# Antibody contacts on a ubiquitin-like helix and loop

A helix that carries two glutamates beside a valine, with a tyrosine at one end and a histidine and lysine at the other, poses a mixed chemical problem. A binder has to cover nonpolar surface while finding partners for charges of both signs. That site belonged to a ubiquitin-like domain-containing protein from unclassified Candidatus Micrarchaeota, and the binder was an antibody Fv. All structures and binding effects described here came from computation, not from measurement.

Target sequence, possibly one domain of the protein: MSEFNIKVTQTTSGKEIILAVEGDYSVSSVLEVLAENLHLKDRFVLATKENKILNPDMTLEEAEIKENQELLLIPDPTGG

Starting design: VH: EVQLQQSGAELVKPGASVKLSCTASGFPLNKKFIHWVKQRPEQGLEWIGRIFKAIGDIKYDPKFQGKATITADTSSNAAYLQLSSLTSEDTAVYFCARLYNSDVYWGQGTLVTVSS VL: DIVLTQSPASLAVSLGQRATISCRASESLYDDDDDYLHWYQQKPGQPPKLLIYRASNLQSGIPTRFSGSGSRTDFTLTINPVEADDVATYYCQQSYDSLYAFGGGTKLEIK

Backbone model:
Amino acid sequence: MSEFNIKVTQTTSGKEIILAVEGDYSVSSVLEVLAENLHLKDRFVLATKENKILNPDMTLEEAEIKENQELLLIPDPTGG
Amino acid sequence: EVQLQQSGAELVKPGASVKLSCTASGFPLNKKFIHWVKQRPEQGLEWIGRIFKAIGDIKYDPKFQGKATITADTSSNAAYLQLSSLTSEDTAVYFCARLYNSDVYWGQGTLVTVSS
Amino acid sequence: DIVLTQSPASLAVSLGQRATISCRASESLYDDDDDYLHWYQQKPGQPPKLLIYRASNLQSGIPTRFSGSGSRTDFTLTINPVEADDVATYYCQQSYDSLYAFGGGTKLEIK
């Protein structure tokens, strides 16, 4: 699997991070890495710019995430 | 029940290497950051490094670069700390831990004694 | 690397009195309304035990006589009142940076 970059924007803070990933990474594993890098203390989900929430059990490839894709990190709506 | 179980005490000679294990129960180790911490006799805690196995994310304190190698094995649900070129300065208790906000679990520690 | 400096290195306190332990960070640990500074207690022969996470949050199962305060670079662990069971070494730890660090420790004794 080749490595590619994605850009993640935390909507609550406006913080952006560019993360190197591979297509076989699960969404849940990406969320765990983001939790460490962005000091997350609540539950978050990843979404596309079209506000489609990604299933945490899918791989990035299965969710059709491409190089230089922009994703949103938003509070888990079920956590509120 | 979440638990980190560490391998038994080691008595080793200077210049040798040793590999310590840390086996998780109650959670998949490869999907959490696992940390290693050193404590020399009657001394403070020193952070060595950490691993997130599922994406191959490994980081070390610069002090331990070249001394420590952190690995993990998904099939055995275990993390490992290898220490090379042992000296008396490596005599210590070594802990593995999950350290994330309130989600904190420590192994019981493994004593490594480097005898000259 | 972030350096955490604890003071004092050792402290003797009478039973029933207040103990105050300081931790100073070489750079701010503040992000998003929280400070990523944690406090641990360690007794001989045991692993550390988490007392306080993110500066002021009491861990489940820890007595309310333990409290944390401070922000950015200056943090305090308070034990009030001190009991005999509190004889231990106390460490601060930061998780603000991905390269974690511990303070040098503060040994608490009963006078």

Numbering ran sequentially along each chain rather than following an antibody scheme. Binder residues are labelled heavy or light, and unlabelled residues belong to the target.

In the starting model, the heavy chain lay along the target helix from S29 to E36, while the light chain met E36 and the loop from H39 to K41. Each candidate was made from, and compared with, the reference: the best design up to that point, initially the starting one.

## The H39–K41 loop and the helix glutamates

The first candidate combined light D31S, D32G and D34Y in CDR-L1, and predicted binding was much weaker. Light D31 had formed a salt bridge with K15 and a hydrogen bond with H39, light D32 a backbone hydrogen bond to K41, and light D34 a salt bridge with K41. The candidate could not be placed confidently on the target. Removing three carboxylates near two lysines plausibly spoiled the charge match, though no single change could be blamed.

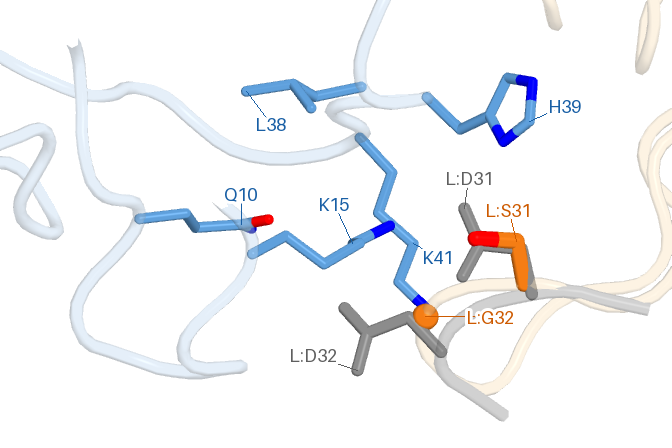
Light D31S and D32G laid onto the earlier pose near K15, H39 and K41, with old side chains gray, new ones orange and target residues blue. These views use one predicted model apiece and draw its polar contacts as dashes; the text goes by what most predictions agree on, which may be fewer bonds.

Heavy K32H and Y100I, together with light R54E, made a far poorer predicted binder. In the reference, heavy K32 paired with E32, light R54 rested against K41, and heavy Y100 in CDR-H3 packed on A35 while hydrogen bonding to the backbone of A35 and L40. No reliable pose emerged. Histidine is mostly neutral and isoleucine has no hydroxyl, so several polar contacts may have failed together.

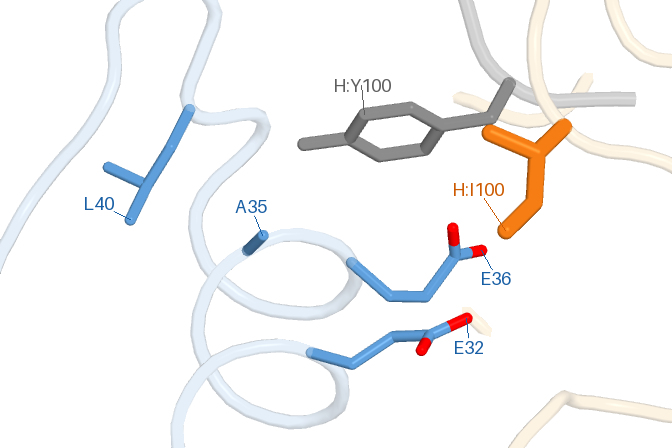
Heavy Y100I beside target E32, A35, E36 and L40.

Light Y36G, alone, was predicted to weaken binding greatly. This CDR-L1 tyrosine had lain against H39 and hydrogen bonded to its backbone. Glycine offered neither ring nor hydroxyl, and the complex lost its well-defined arrangement. The tyrosine therefore appeared to be an anchor, although it might also have supported the shape of its own loop.

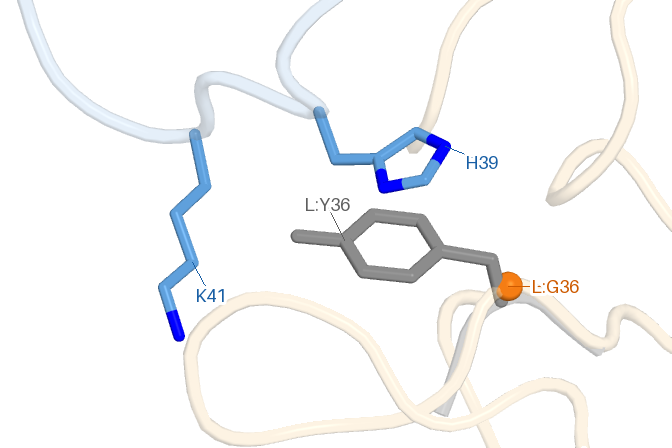
Light Y36G laid onto the earlier pose, with target H39 and K41.

A candidate carrying heavy I55T, heavy R98I and light Y36K was far inferior by the score. Heavy I55 had covered Y25 and V33, heavy R98 had formed a salt bridge with E32, and light Y36 had held H39. The new contacts were unknown because the pose was uncertain. Losing the tyrosine again might have sufficed, leaving the cost of the two heavy-chain changes unresolved.

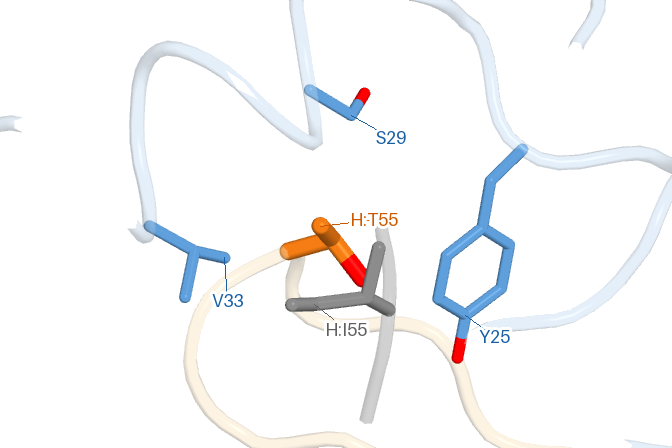
Heavy I55T near target Y25, S29 and V33.

With heavy K31E and light D32N, predicted binding was improved. Heavy position 31 in CDR-H1 only grazed the target with either side chain. Light N32 kept the backbone hydrogen bond to K41 and added bonds to the backbone of L38 and H39, while heavy Y100 lost its bond to A35. An amide can donate hydrogen bonds where a carboxylate cannot, which offered a likely explanation without separating the two changes. Both entered the reference.

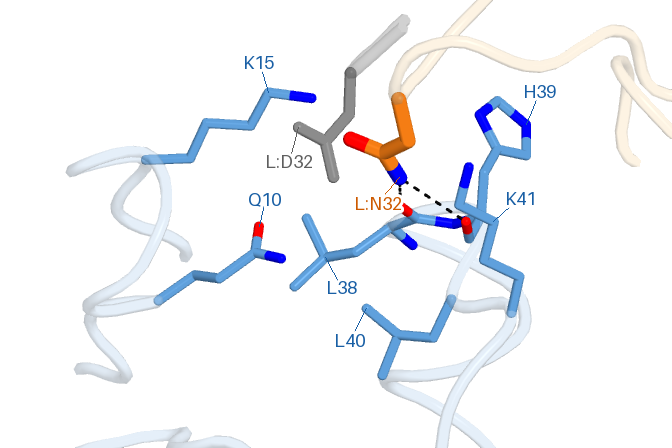
Light D32N beside target L38, H39, L40 and K41.

## The helix face and the contacts around H39

Heavy F52R sharply reduced predicted binding. The CDR-H2 phenylalanine had packed on S29, E32 and V33, and the arginine version found no dependable pose. Although E32 might seem to invite a positive charge, this partly nonpolar spot probably could not accommodate a long, strongly hydrated side chain.

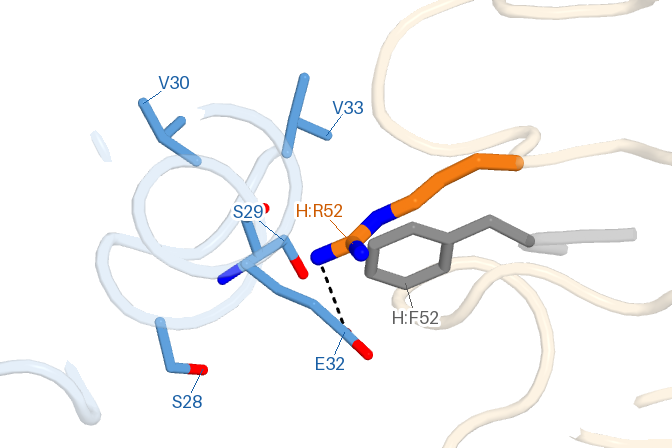
Heavy F52R against target S29, E32 and V33.

Light Y96L in CDR-L3 left predicted binding essentially unchanged. Like tyrosine, leucine packed on H39 and kept a backbone hydrogen bond to it, and elsewhere heavy Y100 regained its bond to A35. The aromatic ring seemed dispensable here. The reference kept its tyrosine.

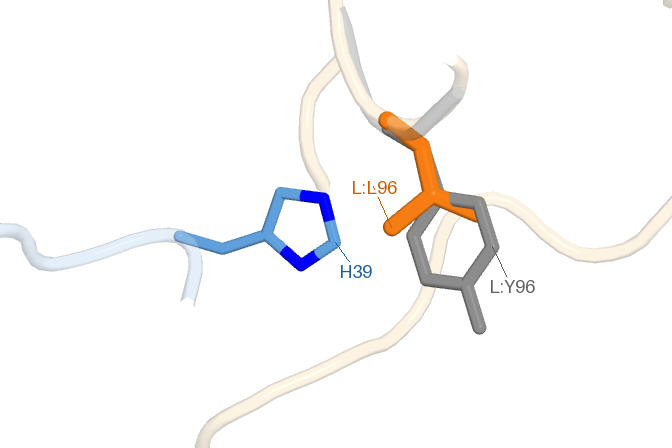
Light Y96L next to target H39.

Predicted binding was much weaker for heavy A54V and Y100I combined with light R54H. Heavy V54 gained packing on Y25, and light H54 still touched K41. Heavy I100, however, lost the tyrosine's bond to L40 and only brushed the helix. Heavy F33 gained a backbone bond to E32, but the heavy K32 salt bridge and the light N32 bond to K41 disappeared. The shorter isoleucine was a likely culprit, though it was never tested alone.

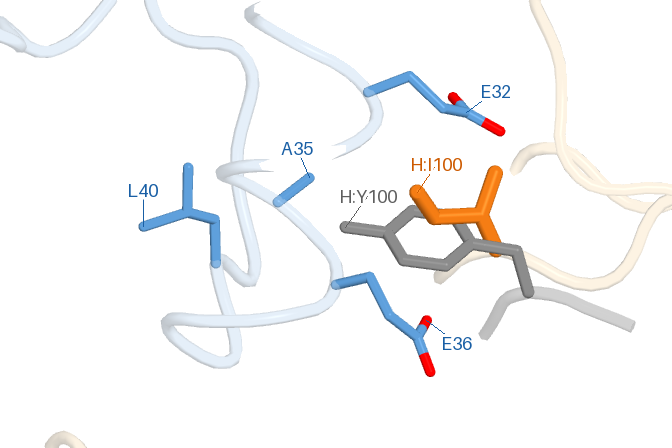
Heavy Y100I with target E32, A35, E36 and L40.

Heavy E31Q, light D34Y and light S95L together gave a much poorer predicted binder. Heavy E31 and light S95 had made only marginal contact, whereas light D34 had paired with K41. No convincing pose was found. As in the first candidate, loss of that salt bridge was a suspect, but a bulky leucine near H39 could also have interfered.

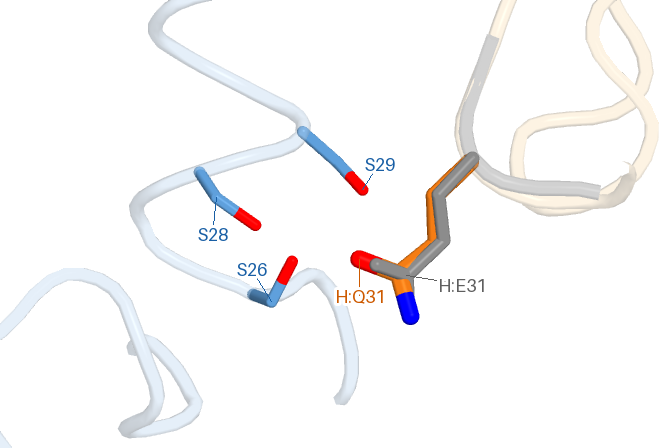
Heavy E31Q laid onto the earlier pose, near target S26, S28 and S29.

## CDR-H2 along Y25 to V33

Heavy F52L was predicted to strengthen binding greatly. Leucine packed only on E32, where phenylalanine had also reached S29 and V33. Heavy F33 gained a backbone hydrogen bond to E32, and light S98 came against E36. However, the heavy K32 salt bridge and the light Y100 hydrogen bond to E36 were lost, and heavy D57 approached the like charge of E36. These contacts did not explain so large a gain; perhaps a smaller nonpolar residue let the helix settle better. The change was carried forward.

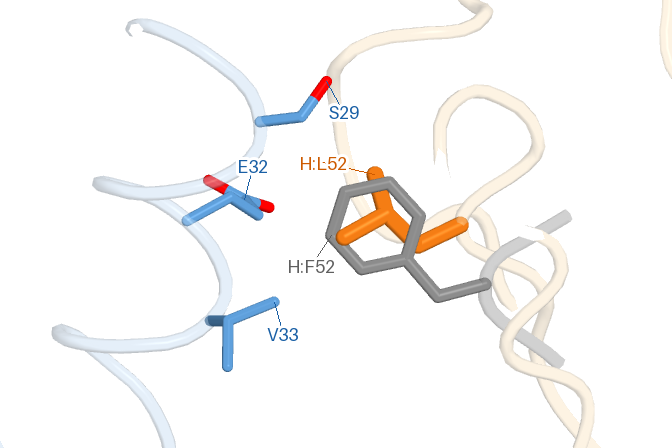
Heavy F52L against target S29, E32 and V33.

The candidate with heavy A54S, heavy I55F and light Y96L was superior by the score. Heavy S54 made a backbone hydrogen bond to S29, which alanine had hardly touched. Heavy F55 extended isoleucine's packing on Y25 and V33 to V21, S29 and V30, and made a backbone bond to Y25. Light L96 preserved the H39 contacts.

Elsewhere, heavy F33 and L52 gained packing on the helix and heavy D57 no longer crowded E36, though hydrogen bonds to S28 and K15 were lost. Since light Y96L had been neutral alone, the CDR-H2 pair probably supplied the benefit. All three changes joined the reference.

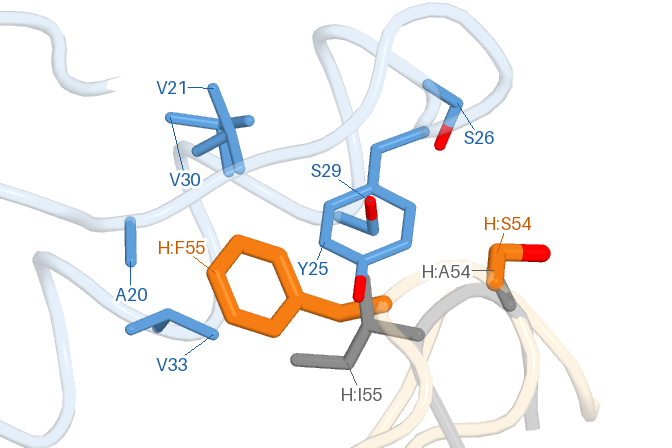
Heavy I55F and A54S beside target V21, Y25, S29, V30 and V33.

Heavy L52D was far inferior by the score. Leucine had packed on S29 and E32, and with aspartate the pose became uncertain. A carboxylate there would be expected to repel E32 and to be costly to bury. Together with the arginine result, this suggested that the position suited neither sign of charge.

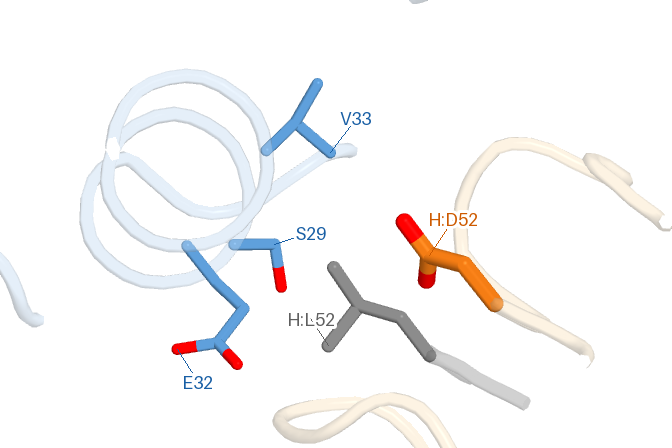
Heavy L52D near target S29, E32 and V33.

## The two ends of the site and the E36 contact

Predicted binding was reduced by heavy I58T with the reversions light N32D and L96Y. Heavy position 58 made no persistent target contact either way, and light Y96 held H39 as leucine had. Light D32 kept the K41 bond but lost the one to the H39 backbone, and heavy D57 again neared E36. This supported a role for the asparagine's donor group, although an indirect effect of heavy I58T remained possible.

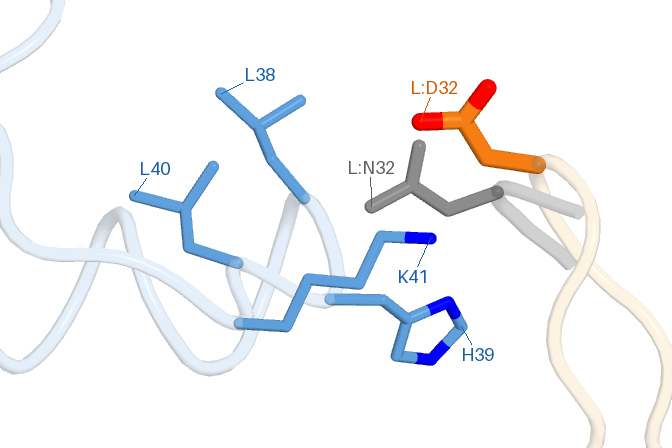
Light N32D beside target L38, H39, L40 and K41.

Heavy F55M made a poorer predicted binder. Methionine retained the contacts with Y25, S29, V30 and V33 but did not reach V21. Heavy L52 lost its packing on S29, light D34 lost its packing on K41, and nearby hydrogen bonds rearranged. A broad, rigid ring apparently filled this patch better than a flexible chain.

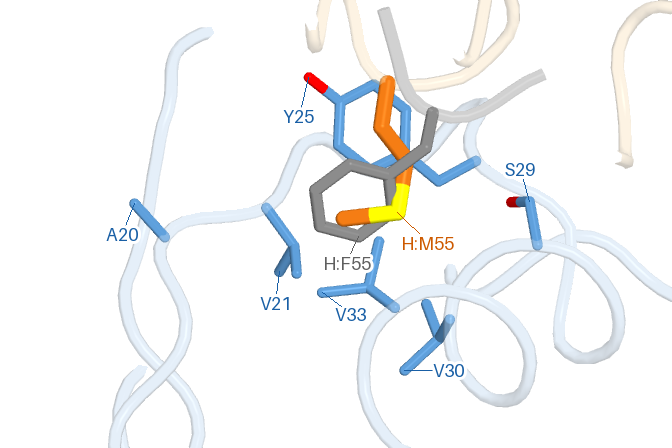
Heavy F55M among target V21, Y25, S29, V30 and V33.

For heavy F33Y with light L96F and Y100K, predicted binding was about the same. Heavy Y33 reproduced phenylalanine's contacts with E32, V33 and E36, and light F96 reproduced leucine's with H39. Light K100 formed a salt bridge with E36, which tyrosine had only skimmed, and light N32 gained a bond to the L38 backbone. The cost of desolvating the new ion pair may have offset its benefit, or the changes may have cancelled. The reference was retained.

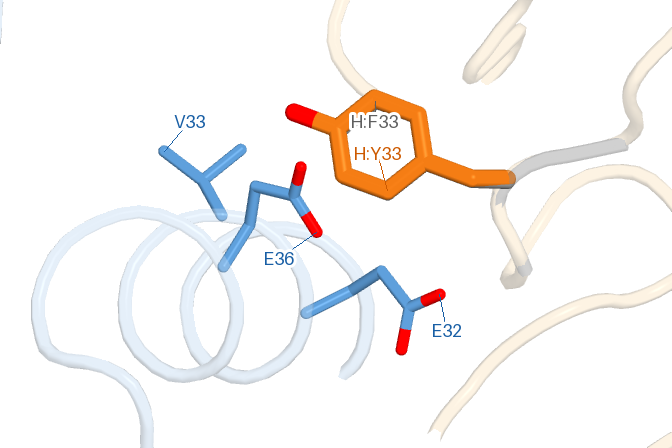
Heavy F33Y against target E32, V33 and E36.

## The whole interface

The best design carried heavy K31E, F52L, A54S and I55F with light D32N and Y96L. Its interface was modelled with confidence, and its predicted binding was far stronger than that of the starting design.

Final design: VH: EVQLQQSGAELVKPGASVKLSCTASGFPLNEKFIHWVKQRPEQGLEWIGRILKSFGDIKYDPKFQGKATITADTSSNAAYLQLSSLTSEDTAVYFCARLYNSDVYWGQGTLVTVSS VL: DIVLTQSPASLAVSLGQRATISCRASESLYDNDDDYLHWYQQKPGQPPKLLIYRASNLQSGIPTRFSGSGSRTDFTLTINPVEADDVATYYCQQSLDSLYAFGGGTKLEIK

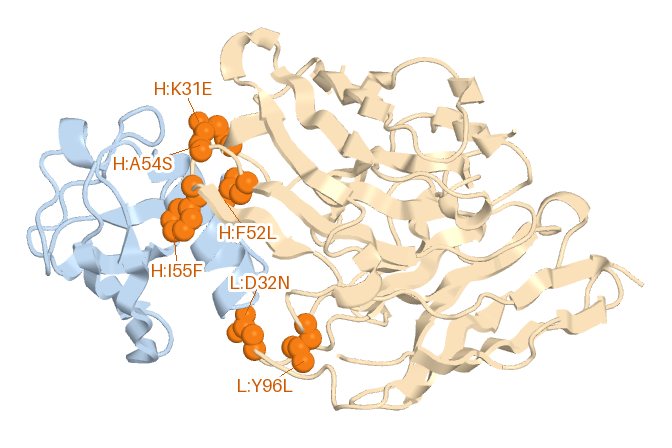
The final complex, with the target pale blue, the binder pale orange and side chains that differ from the start as orange spheres.

Along the helix, the predictions favored a compact nonpolar residue at heavy 52, leucine over phenylalanine, and a broad aromatic at heavy 55 covering V21, Y25, V30 and V33, accompanied by serine at heavy 54. Either phenylalanine or tyrosine appeared to serve at heavy 33. Heavy R98 and R50 supplied countercharges for E32 and E36, though their individual value was not isolated.

At the target loop, the predictions favored tyrosine at light 36 and, less certainly, at heavy 100, each combining packing with hydrogen bonding to the target backbone. They also leaned toward asparagine at light 32 and keeping the aspartates at light 31 and 34. Light 96 tolerated leucine, phenylalanine or tyrosine against H39. They argued against charge at heavy 52, removing the light Y36 side chain, stripping CDR-L1 of its acids, and assuming that an extra salt bridge would improve the design.